Substitutions in a minibinder against a bacterial hydrogenase maturation protease

The target was a bacterial hydrogenase maturation protease.

Target sequence: MNFRDLQLRISEFESGKIVIVGLGNPIRQDDGAGLVLLEELRKRKIVKGAKYIAAGTTPENFLGKIVAYSPQIVLFIDTVRMNAKPGSIMEIPVDEIASQGFSTHSYSIKLIEKYLRSEGIEQYIYIGIELENMGLAESLSPAVKAGINAFFQ

Starting minibinder sequence: PPPTEAELFARIDETQAEIDAGTGPTVPELKELIAEVRRLAKRKKTDADPGIVGLTALANFLLRELRAQ

Predicted complex (target, then binder):
């Protein structure tokens, strides 16, 4: 998927009722890609009035904030291992999250969704970025960097 | 040594998987997990820490889910 596809996918939701959450570890190369994509979406104002949460590796720290925003929909962005081309950006179907795991944090995301649903937040989109490398470094691999750049073309 | 915030999150996540699989926990076991989160709050000398608030919310949610079964 690309930037226009995502805009169209969320265009049906009310302005100000969208929360976008970036997950990942910024010091582990491609594991920081969800945070990089989140910042690029924020800079380009994908939707007017959206809220952006750089949750990193501690999404539990932001549950109260998400609930307080009372969003209609939450977008989660993280890296995935789904045997796609490295740097591919894709929407993960809800059924596949339960069966395939979204990331190395898939159990945590599943619990977080269940909790947020109990608080009245009913709609979720999962955006996955296929990783290439997860070493100790702050920069993305060339393939993932190229994939993020291509997403906005 | 007492569990860290990250270790308690992992235990809560494992607990959710056990509930989904029907392999546990008991209510007393889950209440003990909640008590561990409270002990972490005491070690941090605050119950207002966002991580403590988050872990408490998740653990109490799981207790409600378990009792509803």
């Amino acid at each position: 998927m690309n930037f226009r596809d995502l805009q169209l996918r969320i265009s049906e939701f009310e302005s100000g009722k969208i929360v976008i959450v970036g997950l990942g570890n910024p010091i582990r190369q491609d594991d920081g890609a969800g945070l990089v994509l989140l910042e690029e979406l924020r800079k380009r104002k994908i939707v007017k009035g959206a809220k952006y949460i750089a949750a990193g590796t501690t999404p539990e720290n932001f549950l109260g904030k998400i609930v307080a925003y009372s969003p209609q929909i939450v977008l989660f962005i993280d890296t995935v291992r789904m045997n796609a081309k490295p740097g591919s950006i894709m929407e993960i179907p809800v059924d596949e999250i339960a069966s395939q795991g979204f990331s190395t944090h898939s159990y945590s995301i599943k619990l977080i969704e269940k909790y947020l649903r109990s608080e009245g937040i009913e709609q979720y989109i999962y955006i996955g970025i296929e990783l290439e490398n997860m070493g100790l470094a702050e920069s993305l691999s060339p393939a993932v960097k190229a994939g993020i750049n291509a997403f906005f073309q | 040594p007492p569990p860290t915030e990250a270790e308690l999150f992992a235990r809560i996540d494992e607990t959710q998987a056990e509930i989904d699989a029907g392999t546990g926990p008991t209510v007393p076991e889950l209440k003990e997990l909640i008590a561990e989160v409270r002990r972490l709050a005491k070690r941090k000398k605050t119950d207002a820490d966002p991580g403590i608030v988050g872990l408490t919310a998740l653990a109490n949610f799981l207790l409600r889910e378990l009792r509803a079964q």

Nothing was measured in the lab: the structures were predicted, and each effect was judged by the prediction model's score for the interface.

The first trial made the substitution L58I in helix 3 of the binder, where the leucine lay against target L63, L111 and Y115. Predicted binding was weaker, and the starting design was retained. Isoleucine reached the same residues, but binder F61 lost its contact with target L111. Branching closer to the backbone may have disturbed the fit of this hydrophobic cluster, even with no change in side-chain size.

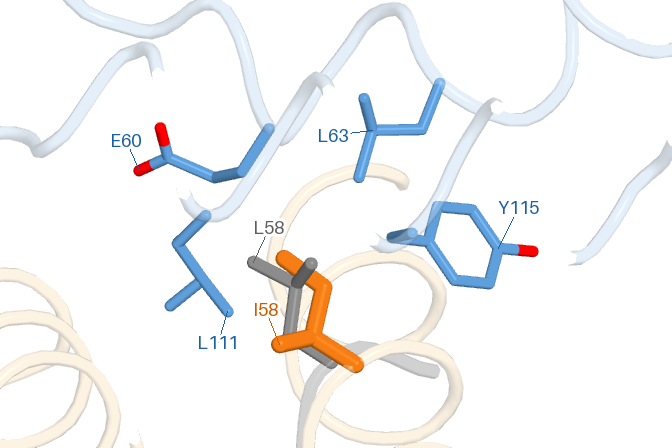
Binder L58I, with the old side chain in gray, the new one in orange, and target E60, L63, L111 and Y115 in blue. In every panel, a dashed line is a polar contact in that particular model; the text follows the consensus of the predictions, so the two can differ.

Trial 2 tested L62R, one turn along helix 3, at a leucine that touched target L111. Predicted affinity was about the same, and the substitution was not kept. The arginine gave up that contact and sat near the like charge of target K114. That lysine lost its salt bridge to binder D20 but gained one to binder E65 and a hydrogen bond to binder Q16, while binder I12 replaced Q16 against target L111. These gains and losses may have balanced.

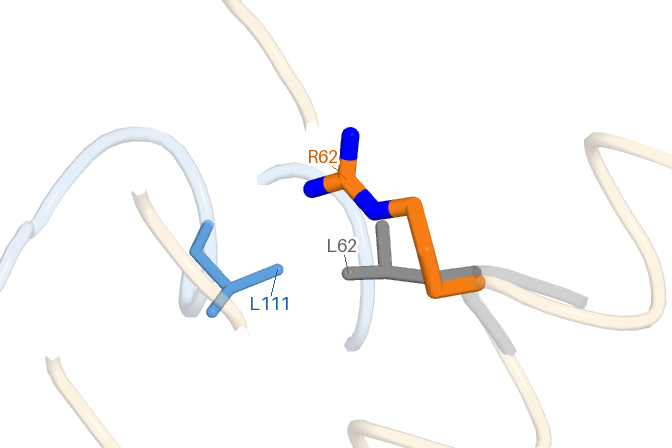
Binder L62R beside target L111.

In trial 3, F61L replaced a helix 3 ring that rested against target L111, K114, Y115 and S118. The predicted effect was strongly negative. The model could no longer place the binder reliably, so no new contacts could be read. Leucine is also hydrophobic, which suggests that the breadth and shape of the ring mattered.

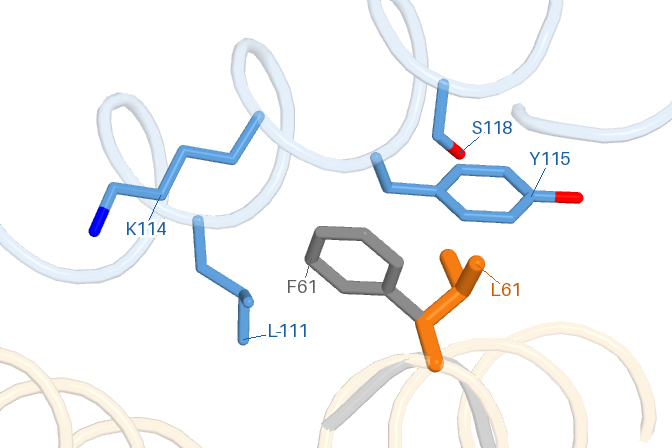
Binder F61L, laid onto the earlier design's pose, with target L111, K114, Y115 and S118.

Trial 4 introduced E5A in helix 1, where the binder's glutamate sat close to the negative charge of target E60. The variant was level with the starting design by the score and was set aside. Alanine made no lasting contact with the target. Removing the like charge was apparently not enough to help.

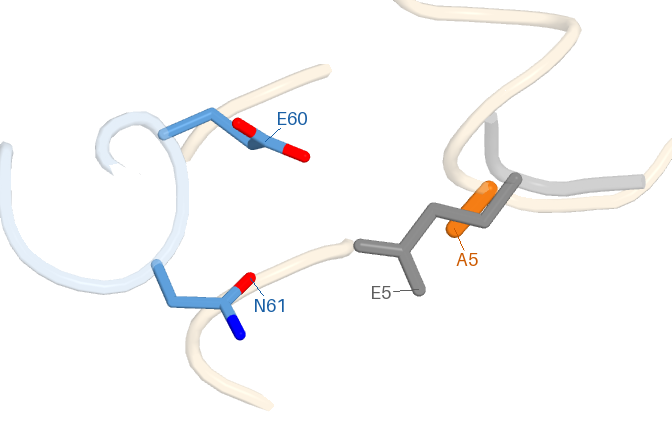
Binder E5A near target E60 and N61.

Trial 5 made F9H, at a helix 1 phenylalanine in contact with target E60 and S108. Predicted affinity decreased. The binder shifted its pose, and histidine touched target E60, S106 and Y107, forming a hydrogen bond to the tyrosine. That bond probably did not repay the loss of a larger, more hydrophobic ring.

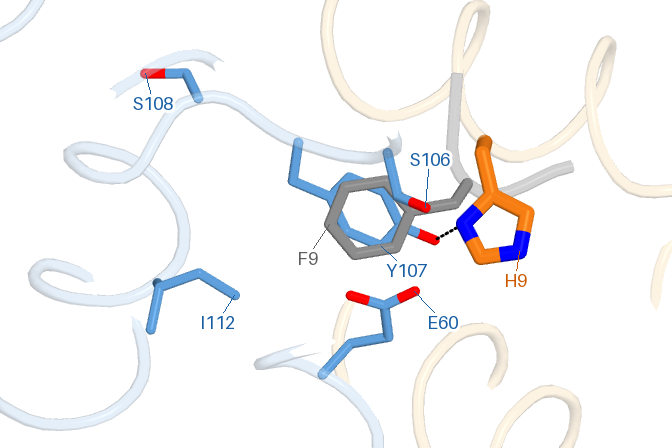
Binder F9H among target E60, S106, Y107, S108 and I112.

In trial 6, A57P changed a helix 3 alanine that leaned on target Y115. The variant was far inferior by the score, and its position on the target was uncertain. Proline lacks the backbone NH needed for a helical hydrogen bond, so it likely distorted the helix carrying binder L58 and F61.

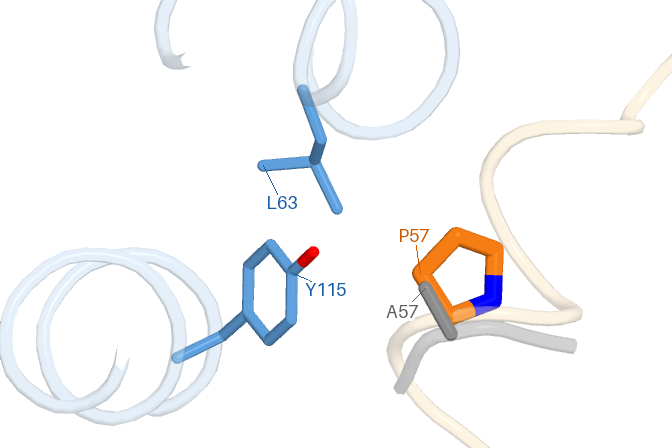
Binder A57P with target L63 and Y115.

Trial 7 returned with F9A to the binder ring that met target E60 and S108. The predicted effect was negative, leaving the starting sequence as the best design so far. Alanine touched target Y107, as did binder I12 and L58, while binder L62 lost target L111 and binder E5 was no longer close to target E60. The rearranged contacts seemingly could not replace the nonpolar bulk of phenylalanine.

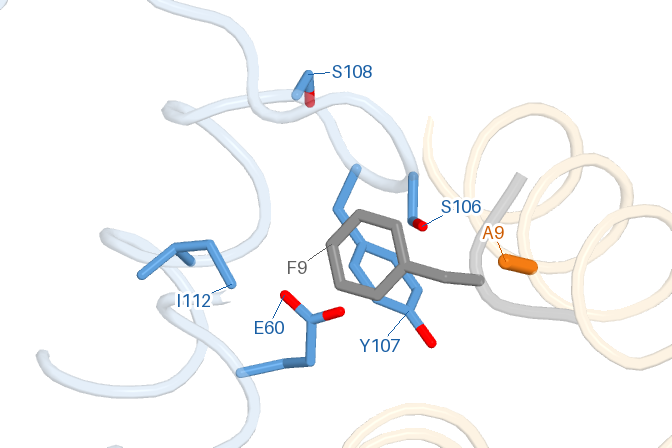
Binder F9A with target E60, S106, Y107, S108 and I112.

Trial 8 tested E5Q, exchanging the binder's acid near target E60 for an amide of similar size. Predicted binding was much stronger, and this became the best design so far. Glutamine lay against target E60 and formed hydrogen bonds to it and to target N61. Elsewhere, binder D13 lost its contact with target Y107 and its hydrogen bond to the backbone of target S108. Since alanine had also removed the charge, to no benefit, the gain probably came from glutamine's reach and hydrogen bonding.

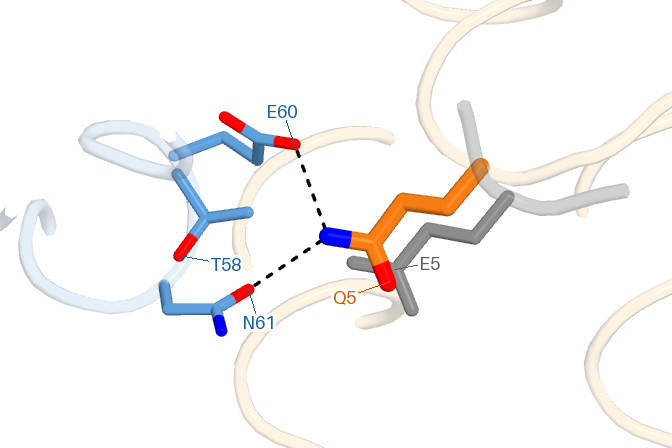
Binder E5Q beside target T58, E60 and N61.

Trial 9 added F61D to the design carrying E5Q, at the ring spanning target L111, K114, Y115 and S118. Predicted affinity decreased sharply, and no dependable pose emerged. An acid might seem a suitable partner for target K114, but this result and F61L together pointed to a need for broad aromatic packing.

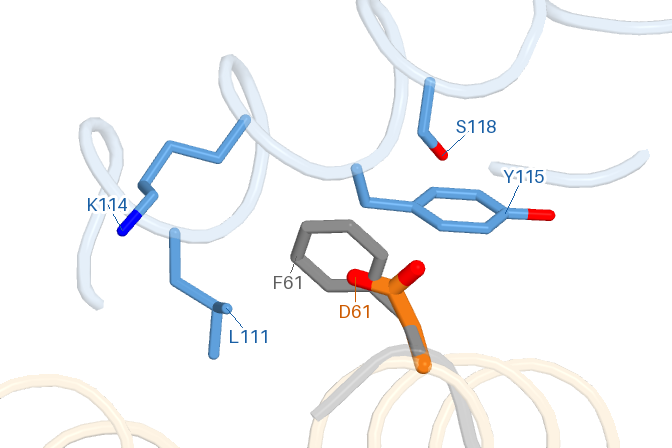
Binder F61D, superimposed on the earlier design's pose, with target L111, K114, Y115 and S118.

In trial 10, P50Y replaced a helix 3 proline that touched target N61. The variant was inferior by the score to the best design so far. Tyrosine touched the same residue, so the contacts did not explain the drop. Proline's rigidity may have helped to shape the early part of the helix.

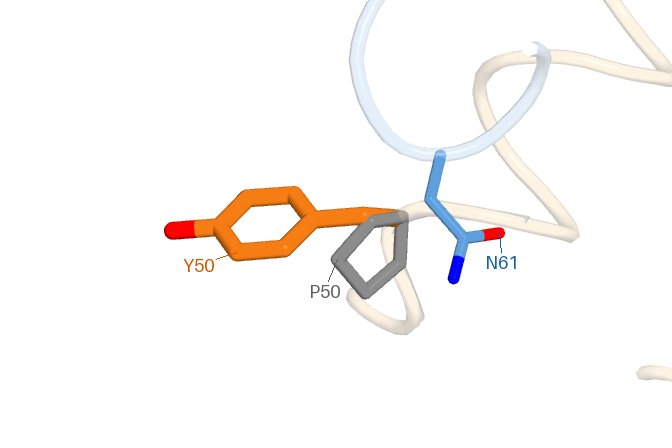
Binder P50Y next to target N61.

Trial 11 made F9D, at a binder ring that now sat against target E60, Y107 and I112. Predicted binding was much weaker, and the model gave no trustworthy placement. Aspartate removed nonpolar surface and would have brought a negative charge near target E60, which may be why it fared worse than histidine or alanine had.

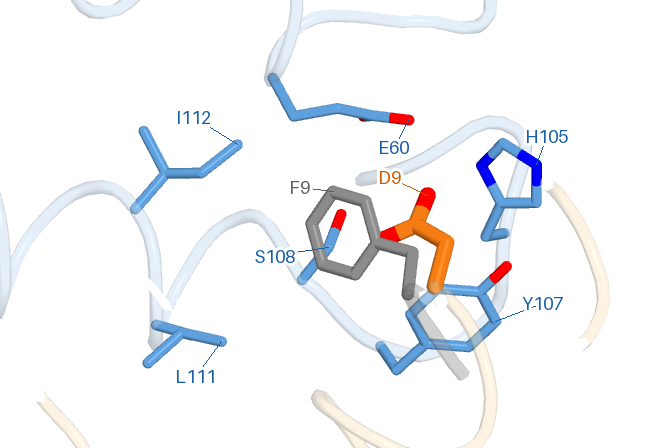
Binder F9D with nearby target residues, including E60, Y107, S108 and I112.

Trial 12 introduced G54N in helix 3, where glycine only grazed target E60 and L63. It had a large negative predicted effect. Asparagine contacted target L63 and formed hydrogen bonds to the backbone of target E60 and G64, while binder E65 gained a salt bridge to target K114. However, binder Q5, P50 and F61 lost their packing against target E60, N61 and L111, respectively. Glycine probably allowed a close approach that the added side chain obstructed.

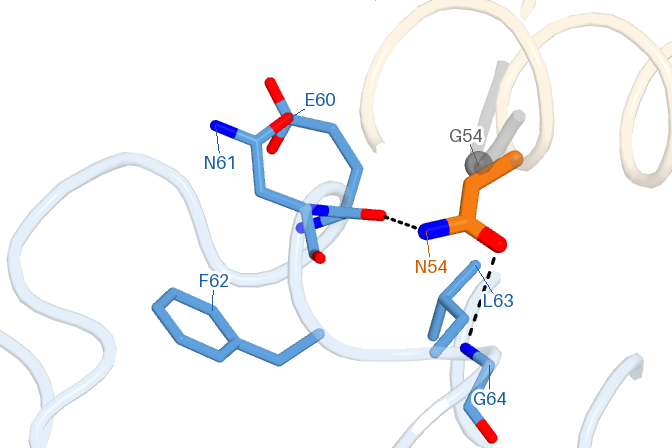
Binder G54N alongside target E60, N61, F62, L63 and G64.

In trial 13, D13I changed a helix 1 aspartate that touched target S108 and shared a hydrogen bond with it. Predicted affinity increased, and the variant with E5Q and D13I became the best design so far. Isoleucine settled against target Y107 and S108, and binder F9 traded its contact with the former for one with the latter. Nonpolar packing beside the tyrosine ring seemed to be worth more than a hydrogen bond from a charged group, which is costly to take out of water.

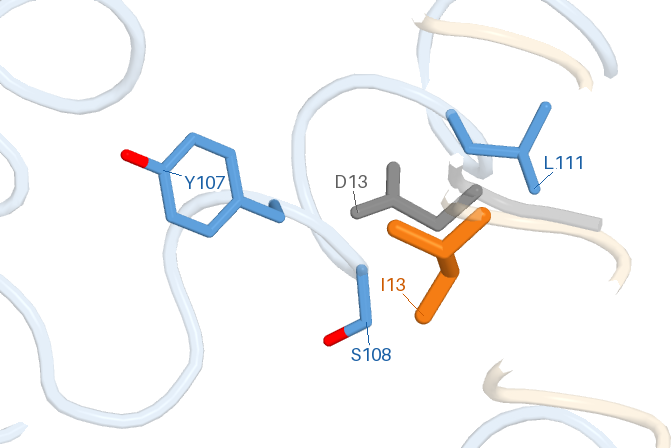
Binder D13I with target Y107, S108 and L111.

Trial 14 applied L58E to that design, at the leucine nestled among target L63, L111 and Y115. By the score it was far inferior, and the binding geometry could not be established. The likely cause was the cost of burying a carboxylate in a hydrophobic patch.

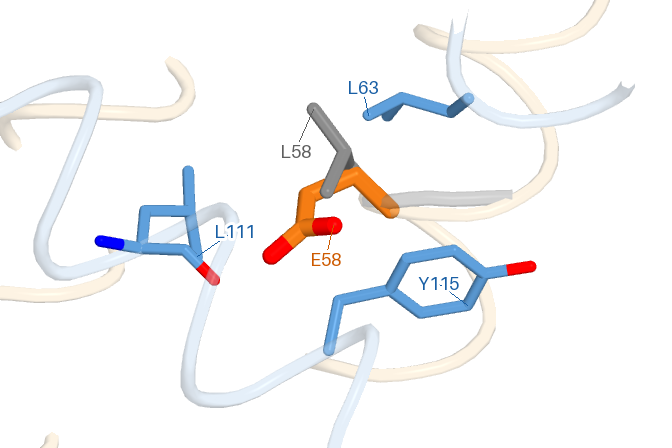
Binder L58E, overlaid on the earlier design's pose, with target L63, L111 and Y115.

Trial 15 tested Q16R in helix 1, where glutamine contacted target L111. The predicted effect was roughly neutral, so glutamine stayed. Arginine preserved the contact, although its charge came near target K114. Either side chain could presumably offer its methylene groups to the target leucine.

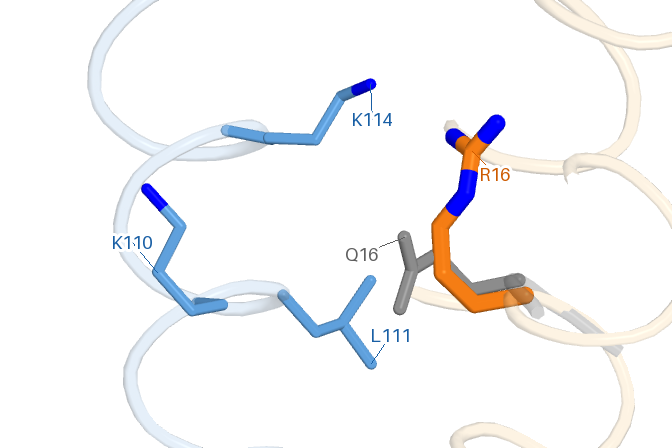
Binder Q16R near target K110, L111 and K114.

Trial 16 made R64K, at a helix 3 arginine that just brushed target S118 and E119. Predicted binding was essentially unchanged, and the substitution was not carried forward. Lysine had no persistent target contact, while binder E65 gained a salt bridge to target K114. The position was probably too peripheral for an exchange of positive residues to matter.

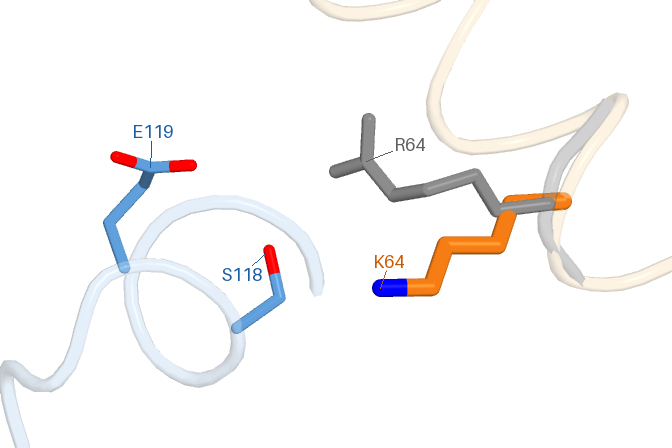
Binder R64K beside target S118 and E119.

The best design overall carried E5Q and D13I. It was far superior to the starting design by the score, and its interface was predicted with confidence.

Final minibinder sequence: PPPTQAELFARIIETQAEIDAGTGPTVPELKELIAEVRRLAKRKKTDADPGIVGLTALANFLLRELRAQ

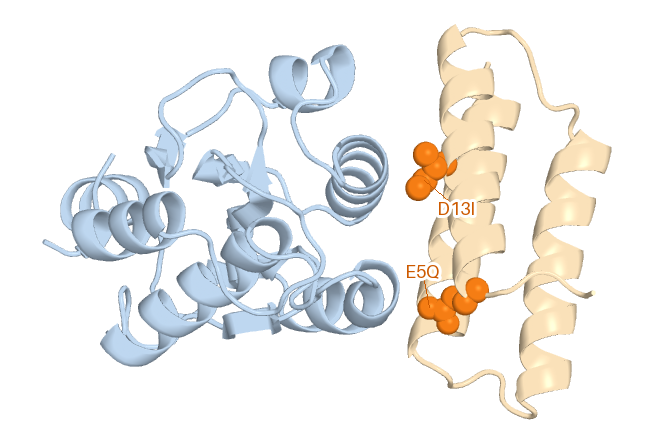
The whole final complex, with the target in pale blue, the binder in pale orange, and the side chains from E5Q and D13I as orange spheres.

Against this target, the predictions favored a hydrophobic core supplied by helices 1 and 3. Binder position 58 was best served by leucine against target L63, L111 and Y115, and position 61 by an aromatic ring across target L111, K114, Y115 and S118. On helix 1, phenylalanine was preferred at position 9, beside target E60 and S108, and nonpolar isoleucine at position 13, against target Y107 and S108. Position 5 benefited from a neutral amide able to form hydrogen bonds with target E60 and N61. Binder positions 16, 62 and 64 tolerated the substitutions tried, without gain.

The predictions argued against smaller or acidic residues at binder positions 9 and 61, and against charge or branching near the backbone at position 58. They also favored keeping binder P50 and the tiny G54, and avoiding proline at position 57. New hydrogen bonds were no guarantee of stronger predicted binding when they came at the expense of existing packing.